A tyrosine on a loop of the target, an Imm33-like domain-containing protein from Micromonosporaceae, sits among prolines, phenylalanines and an isoleucine supplied by a 93-residue minibinder. How should the rest of the interface be built around it?

Target sequence: MVGSSDVTPEQAGLCRRFEALPVAAPAGLNTGVSRSLLSRGRGRSGWLRRRPSSVSWPVYGIRHDVEGGTTGWYLWTGEYSEADDFYVPWHTAHLYERWPEVVPYLALPPGWRFVIAPGYEDVWFDRTDG

Starting binder: MSEPEAKEVKINVNGKNLEVRLFNKFEEKDGDSIITSYPVEIYKGKGKMIVFFFIDGDDISFEVMDIRNNELNDLSDEELLEIFLKALKKVEQ

Backbone model:
């Protein structure tokens, strides 16, 4: 069953394309967002395994089980870290207002992941870290 | 775009036969700099790797975004660069 008025037609269409049952991501809940995604992460110097600091793509997202106060979504760009402060809670309304490229994916249910950039999309289900 | 387009090429590196999907590049500006980015998928058997390559003038760098199935865990940074350069050359032919 899709969520009520919080699943947009665009979100529902994306879920149908991947044969996923929509689960709303209400704007009033929090989503985990990496500091690099919020502030345009500073690239780290090194050899071939770094991204330039000016690049805002790709964005990676994973949806964990919905828990009180969160949509279950965790989004980042750049190098992933398991540090306790890697994600900050961010009102999901800010994503709906300021990051339209992510919004179509937000109704994908728990267990789904995506990697997106201009001209690139990969969306899949994987609960291995779950 | 709901269905990204890619050019598919086959690449051999150090005896490894790989299928590579090279997606359309995109650019981002940072002041006077232009960074060109290429999304790339690399396949071997059941293994899949997602890598984004970045070009900043003469510098090439990359970031591995995801690896599925262990068959691709042994690719070195130098092999990844070689794969990218070979794929670009084949696409341009």
């Amino acid at each position: 069953m899709v969520g009520s008025s919080d699943v947009t037609p665009e979100q529902a269409g994306l879920c149908r394309r991947f044969e996923a049952l929509p689960v709303a991501a209400p704007a009033g809940l929090n989503t985990g967002v990496s500091r690099s995604l919020l502030s345009r992460g500073r690239g780290r110097s090194g050899w071939l395994r770094r991204r330039p600091s000016s690049v805002s793509w790709p964005v990676y997202g994973i949806r964990h089980d919905v828990e009180g106060g969160t949509t279950g979504w965790y989004l980042w760009t750049g190098e992933y870290s398991e540090a306790d402060d890697f994600y900050v809670p961010w009102h999901t309304a800010h994503l709906y207002e300021r990051w339209p490229e992510v919004v179509p994916y937000l109704a994908l249910p728990p267990g789904w992941r995506f990697v997106i950039a201009p001209g690139y999309e990969d969306v899949w289900f994987d609960r291995t870290d779950g | 775009m709901s269905e990204p387009e890619a050019k598919e090429v086959k690449i051999n590196v150090n005896g490894k036969n790989l299928e590579v999907r090279l997606f359309n590049k995109f650019e981002e500006k940072d002041g006077d700099s232009i960074i060109t980015s290429y999304p790339v998928e690399i396949y071997k058997g059941k293994g899949k790797m997602i890598v984004f390559f970045f070009i900043d003038g003469d510098d090439i760098s990359f970031e591995v975004m995801d690896i599925r199935n262990n068959e691709l865990n042994d690719l070195s940074d130098e092999e990844l660069l070689e794969i990218f350069l070979k794929a670009l050359k084949k696409v341009e032919q």

That tyrosine is the target's Y120. The binder meets the site mainly through its strands, which also reach the target's W57, P58, V115, D122 and W124. Each variant below makes substitutions in the binder, starting from the best design so far, and is compared with that design. All structures and binding effects are computed estimates that only experiments could confirm.

## E28S+E78F

How does binding shift, if at all, with E28S+E78F? It is predicted to shift downward. The binder's E28 lies against the target's V55 and W57 and hydrogen-bonds to S56, while binder position 78 has no stable contact. Serine may be too short to keep those bonds, but the variant cannot be placed reliably, and neither substitution is tested alone.

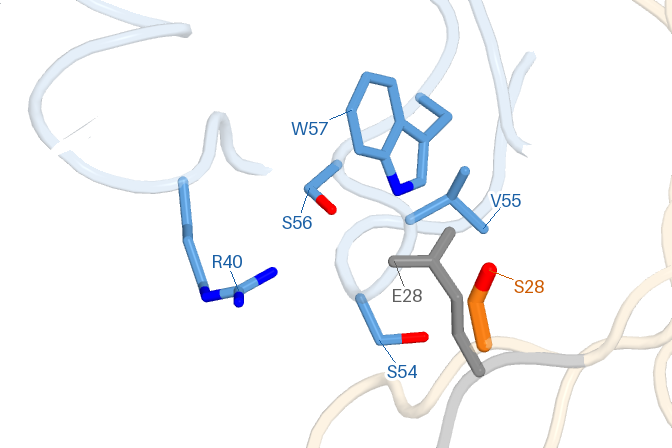
E28S laid onto the earlier design's pose, with the old side chain gray, the new one orange and target residues, including V55, S56 and W57, blue. Only one of the repeated predictions is pictured each time, with dashes for its possible hydrogen bonds; some don't hold up in repeat predictions, and the text doesn't count them.

## F26S+K48R+R68E+L81K

Would F26S+K48R+R68E+L81K be a stronger or a weaker candidate? Far weaker, the prediction suggests, with no dependable pose. The binder's F26 covers the target's W57, A117 and P118, and its L81 touches target L48; both turn polar. Binder K48 and R68 form salt bridges with target D122. K48R keeps its charge, but R68E plausibly turns attraction into repulsion.

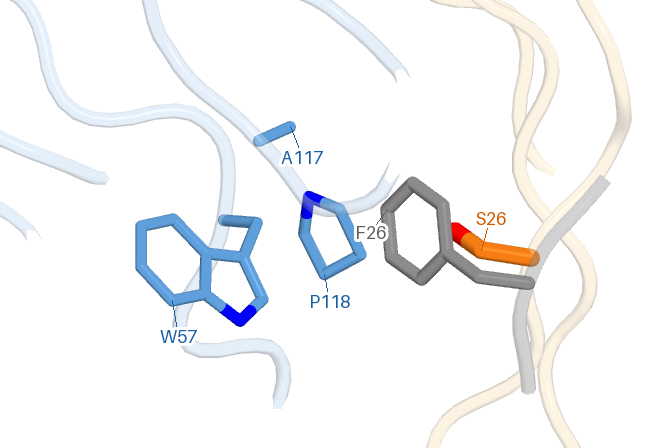
F26S beside the target's W57, A117 and P118.

## E63A+D66E

What does E63A+D66E do to the interaction? It tightens the modelled interaction, and the pose shifts. Binder residue 66 still rests on the target's W124 but now hydrogen-bonds to Y60, despite the like charge of D126 nearby. Glutamate's extra methylene may supply the reach. Binder residue 63 goes from grazing target G78 to grazing R50 and R51. Either substitution could be responsible, and both are carried forward.

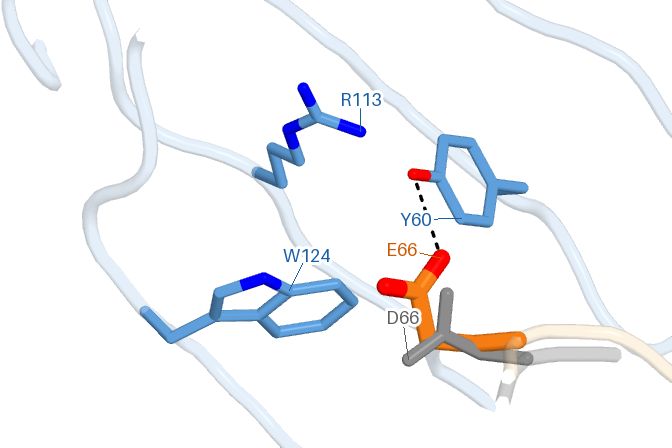
D66E with the target's Y60, R113 and W124.

## F54V+D59W

Can you tell which way binding moves with F54V+D59W? The prediction moves downward. The binder's F54 lies against the target's R51 and P52, whereas the smaller valine reaches only P52. Binder position 59 finds no lasting partner as aspartate or tryptophan, so the added ring apparently does not make up for the one removed.

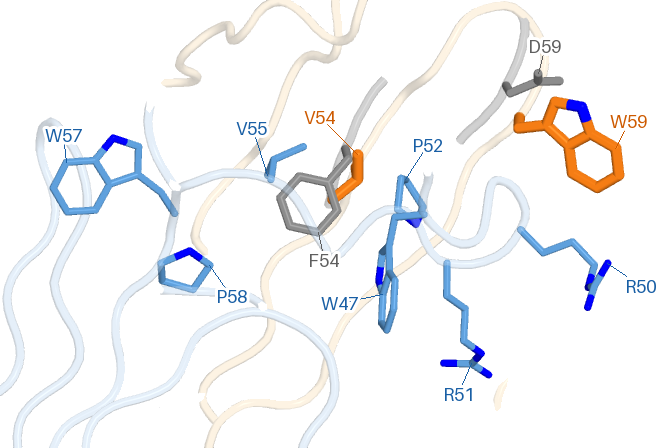
F54V+D59W near target residues including W47, R51 and P52.

## F23I+I50H

Is F23I+I50H a stronger or a weaker candidate? Much weaker, by prediction. The binder's F23 touches target Y120, and its I50 nestles among the target's V115, Y120, D122 and W124. A polar histidine may fit that largely hydrophobic patch poorly, and losing the phenylalanine ring may add to the cost. No trustworthy pose emerges to check either idea.

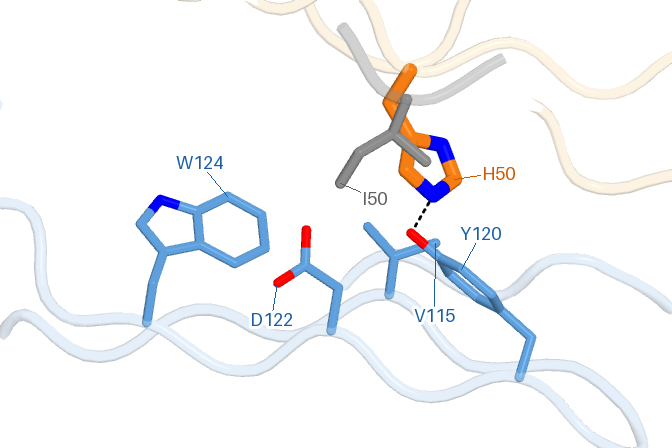
I50H among the target's V115, Y120, D122 and W124.

## I50H+F52E+R68M+D77Q

What happens to the interaction with I50H+F52E+R68M+D77Q? It is predicted to loosen greatly, leaving the binder's placement uncertain. Alongside the change at 50, F52E puts a charge where a ring meets the target's P58, V115, A117 and Y120, and burying a carboxylate is usually costly. The neutral replacements for binder R68 and D77 also cannot keep their respective salt bridges to target D122 and R50.

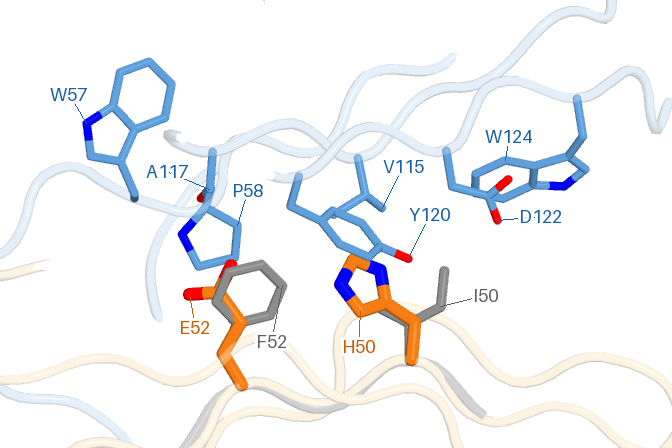
I50H+F52E laid onto the earlier design's pose, with target residues including P58, V115, A117 and Y120.

## E28L+D32Y+I60Y+F62W

Does binding shift with E28L+D32Y+I60Y+F62W? Computed binding falls steeply, and no reliable pose appears. Leucine cannot make the side-chain hydrogen bonds that link binder E28 to target S56. Binder positions 32 and 60 have no regular contact beforehand, and F62 bonds to target R50 through the backbone. The bulky new rings might disturb that strand pairing or the binder's own fold.

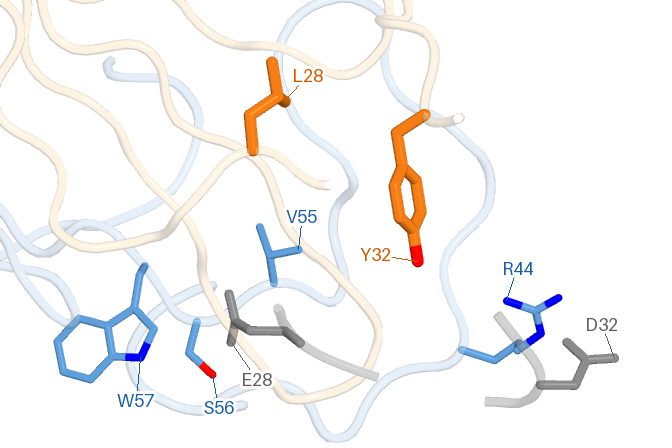
E28L+D32Y laid onto the earlier design's pose, near the target's R44, V55, S56 and W57.

## A63R+V64S

Would A63R+V64S make a stronger or a weaker binder? Weaker, the prediction says. The binder's A63 only brushes the target, whereas arginine hydrogen-bonds to the backbone of target R44, lies against G78 and forms a salt bridge with E79. Binder position 64 remains without a steady partner. But the pose shifts, costing binder E28 its packing on target S56 and binder I50 its packing on target W124. New contacts may not repay the disturbance of existing ones.

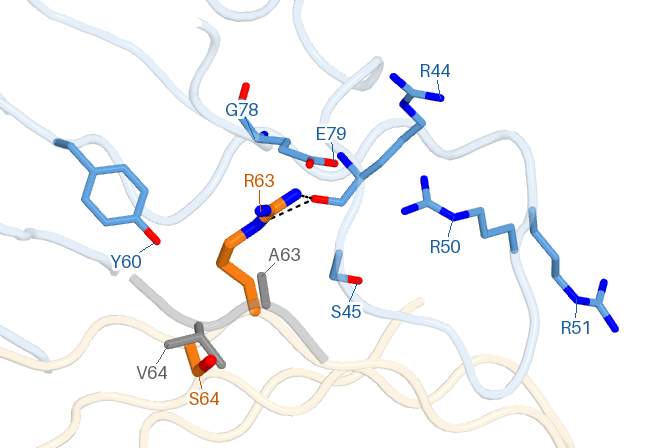
A63R+V64S with target residues including R44, G78 and E79.

## E28M+E66F

What does E28M+E66F do to the interaction? It loosens the predicted interaction. Methionine still touches the target's V55 and W57, and phenylalanine its W124, but the hydrogen bonds to target S56 and Y60 disappear. Binder I35 also leaves target V55, and binder R68 leaves target D122 and W124. Nonpolar contact alone seems a poor replacement for what this pair of glutamates provides.

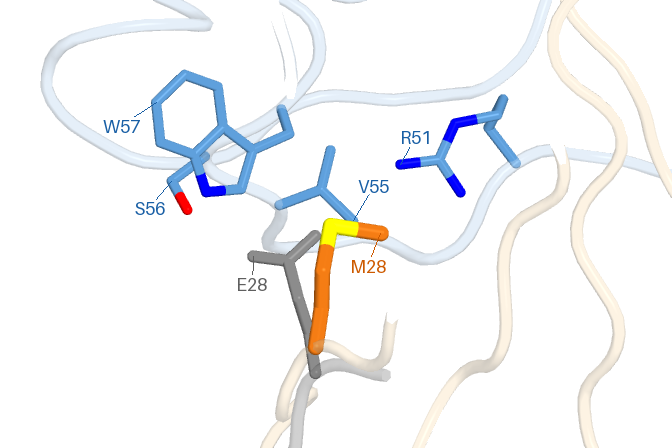
E28M beside the target's R51, V55, S56 and W57.

## F23L+I50E+F62V+R68L

How does binding respond to F23L+I50E+F62V+R68L? It drops sharply in the prediction, with no convincing pose. I50E brings a negative charge beside the target's V115 and acidic D122, just as R68L removes a positive partner of D122, a likely unfavorable combination. The binder also gives up the rings of F23, next to target Y120, and F62, whose backbone bonds to target R50.

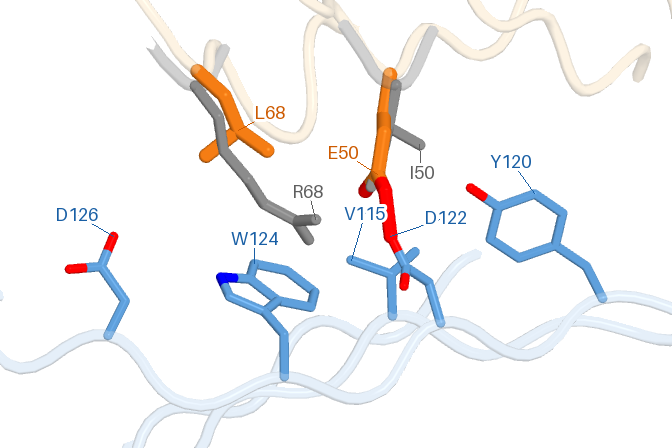
I50E+R68L with the target's V115, Y120, D122, W124 and D126.

## D59V+M65L

Is D59V+M65L likely to bind more strongly or more weakly? More weakly, as modelled. Leucine keeps the methionine's contacts with the target's P58 and W76, and valine grazes target L48 where aspartate has no stable partner. Binder E66 even gains a salt bridge to target R113. The contacts do not explain this result.

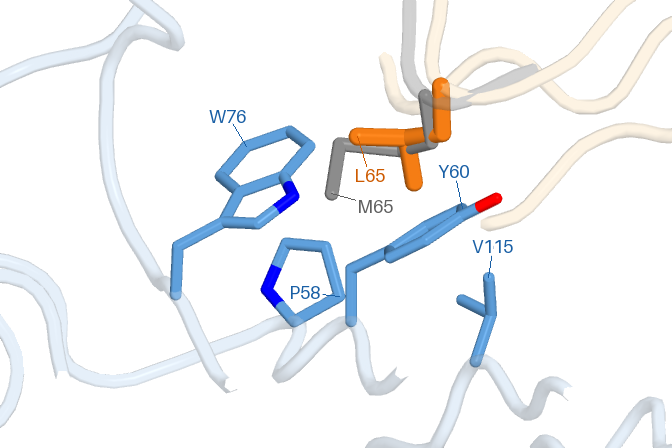
M65L among the target's P58, Y60, W76 and V115.

## F26Q+D59N

What becomes of the interaction with F26Q+D59N? It is expected to loosen. The binder's F26 spans the target's W57, A117 and P118, while glutamine retains only P118. Binder E28 also loses its packing against target S56 and W57, and binder position 59 has no settled contact either way. This suggests that the patch prefers a broad nonpolar ring, although F26Q is not tested alone.

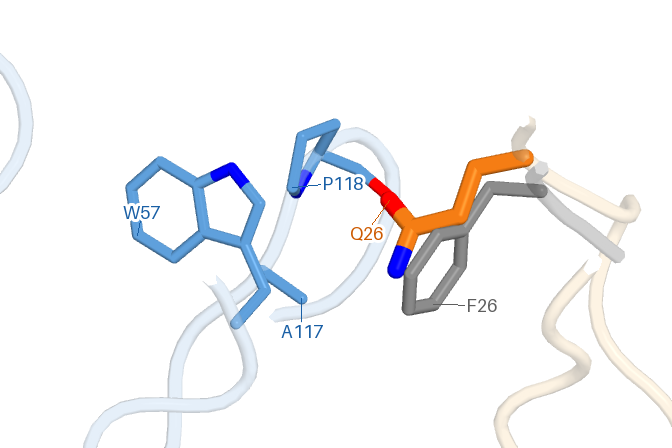
F26Q against the target's W57, A117 and P118.

## P4Y+K25P

Which way, if any, does binding shift with P4Y+K25P? It is predicted to shift upward. The binder's P4 has no steady contact in the best design so far, but tyrosine lies along the target's G119, Y120 and E121. Binder position 25 makes no stable contact before or after, though proline might stiffen its loop.

Elsewhere, binder S61 and F62 gain hydrogen bonds to the target backbone at R50 and L48, respectively, while binder E28 slips off target W57 and binder F52 off target V115. Fuller coverage of the Y120 loop is a plausible reason for the gain, and both substitutions are kept.

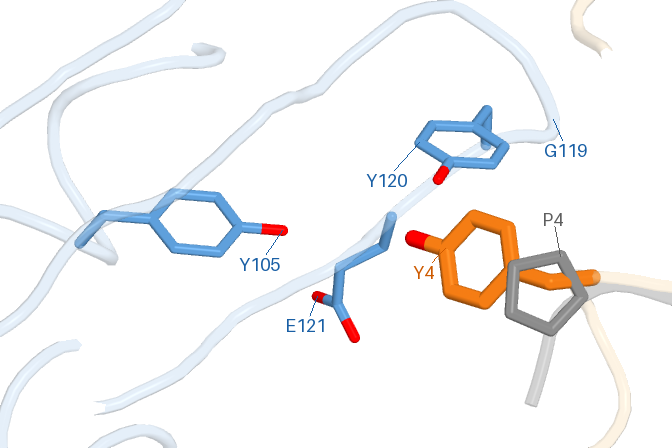
P4Y with the target's Y105, G119, Y120 and E121.

## M1Q+E3P+D56L+L81E

Would M1Q+E3P+D56L+L81E be a stronger or a weaker candidate? Stronger, according to the prediction. Binder residue 3 goes from skimming target G119 to resting on E121, and removing its negative charge may help beside that acid. From previously unengaged positions, binder Q1 grazes target E121 and D122, and binder L56 meets target W47. Position 81 of the binder has no firm contact in either design.

Binder D30 also gains hydrogen bonds to target S45 and S54, while binder F62 loses target L48 and R49. The credit cannot be divided here, and all four substitutions go forward.

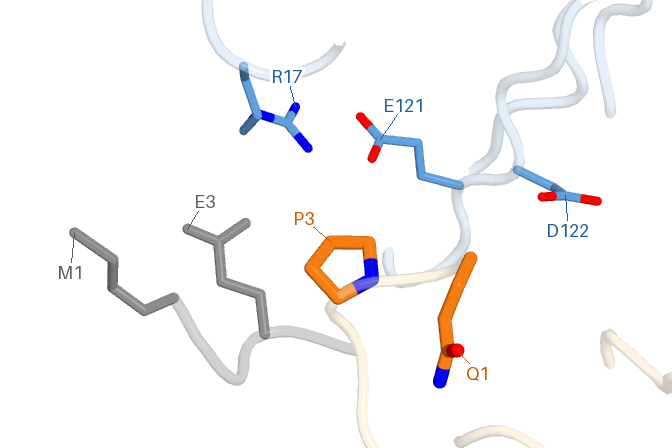
M1Q+E3P, with the old binder laid onto the new pose, near the target's R17, E121 and D122.

## P3D+K48Y+F62E+R68N

What does P3D+K48Y+F62E+R68N do to the interaction? It greatly loosens the computed interaction. Binder positions 48 and 68 lose their salt bridges to target D122, and the new tyrosine merely brushes W124. Binder residue 3 leaves target E121, while binder residue 62 trades its backbone bond to target R50 for a glancing contact with L48. Removing positive charges while adding negative ones probably suits this acidic stretch of the target poorly.

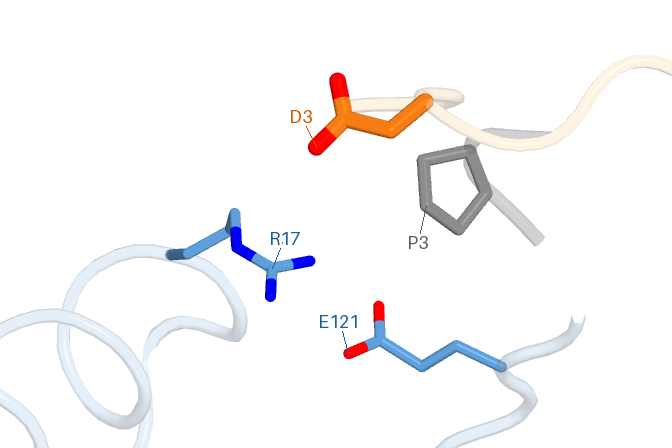
P3D near the target's R17 and E121.

## S2P+P3V+D59P+R68V

Can you say how binding shifts with S2P+P3V+D59P+R68V? Far downward, in the prediction. The binder's S2 hydrogen-bonds to the backbone of target E121, whereas proline touches target R17 instead. P3V gives up the target's E121, D59P its W47, and R68V both D122 and W124. These losses probably add up, and proline, which lacks a backbone NH, may also disrupt the binder strand at 59.

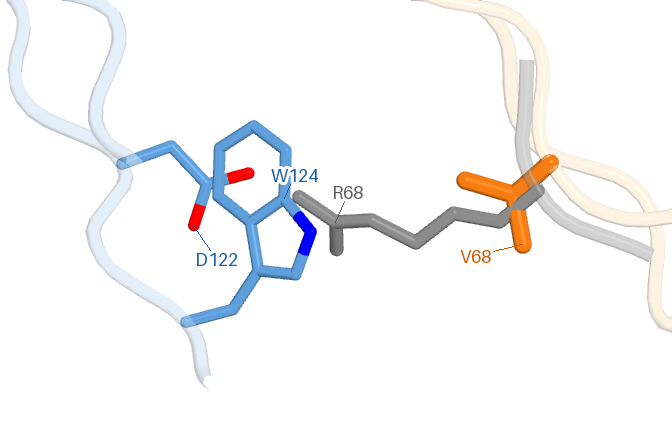
R68V beside the target's D122 and W124.

## D30Q+I35W

Does D30Q+I35W give a stronger or a weaker candidate? A weaker one is predicted. The binder's D30 hydrogen-bonds to the target's S45 and S54, while glutamine bonds only to the S54 backbone. Tryptophan meets the same target residues as isoleucine, P52 and V55, so its bulk wins no new partner. Other contacts vanish too, including the salt bridge from binder D77 to target R50, hinting at a poorer overall fit.

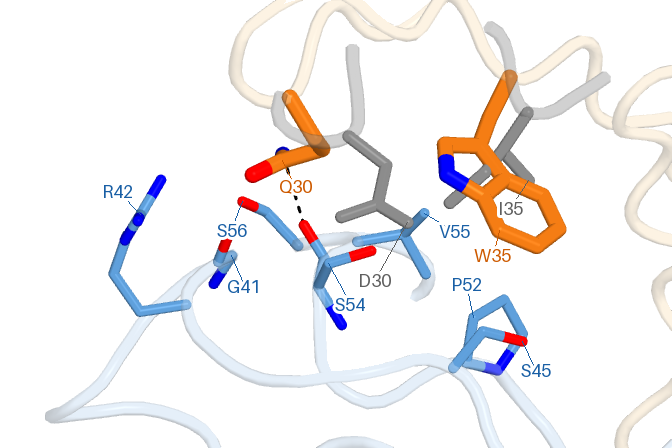
D30Q+I35W with target residues including S45, P52, S54 and V55.

## F52L+E66W

How does F52L+E66W affect the interaction? The modelled interaction becomes much looser. Leucine keeps the target's P58 and picks up W57, but loses V115, A117 and Y120. Tryptophan lies against target R113 and W124 without the glutamate's hydrogen bond to Y60, and binder I50 loses target V115. Being hydrophobic may not be enough at binder position 52, though E66W could share the blame.

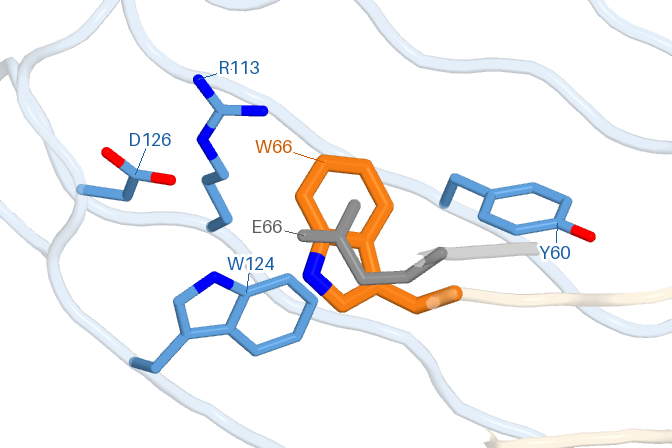
E66W among the target's Y60, R113, W124 and D126.

## L56A+A63S

How does binding shift, if at all, with L56A+A63S? Predicted binding stays about the same. Alanine loses the leucine's contact with target W47, and binder residue 63 skims target G78 as before. Binder D30 also lets go of target S45. These lost contacts therefore look dispensable, but the variant offers no clear gain and is not kept.

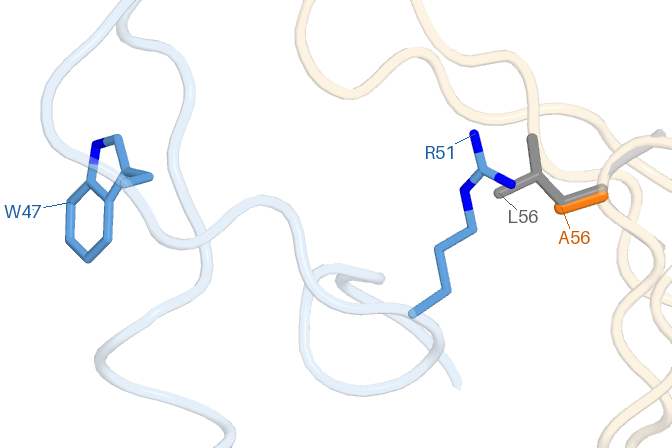
L56A near the target's W47 and R51.

## What does this target want?

The best design overall carries E63A+D66E, P4Y+K25P and M1Q+E3P+D56L+L81E. It is predicted to bind far better than the starting binder, and its interface is modelled with confidence.

Final binder: QSPYEAKEVKINVNGKNLEVRLFNPFEEKDGDSIITSYPVEIYKGKGKMIVFFFILGDDISFAVMEIRNNELNDLSDEELEEIFLKALKKVEQ

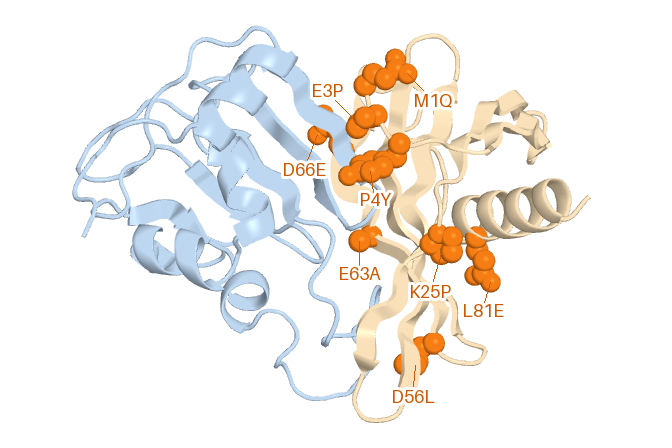
The whole final complex, with the target pale blue, the binder pale orange and side chains that differ from the start as orange spheres.

The predictions favor a hydrophobic center on the binder: F26 over the target's W57, A117 and P118, and I50 and F52 against its V115 and Y120. The binder's F23, I35, F54 and M65 extend that surface, and its P3 and Y4 add cover along the target's Y120 loop and adjoining E121.

Around this center, they favor polar side chains of the appropriate length and charge. Binder E28 and E66 hydrogen-bond to target S56 and Y60, respectively, and binder K48 and R68 offer positive charge to target D122. The binder's strand at S61 and F62 bonds to the backbone of target R50, whereas its leucine at 56 appears optional.

The predictions disfavor polar or charged residues in the center, smaller replacements for its rings, nonpolar replacements for the hydrogen-bonding glutamates, and extra bulk that finds no new partner. Every variant that replaces the binder's R68 fares far worse. Since the substitutions always come in groups, each of these preferences is an inference from the overall pattern.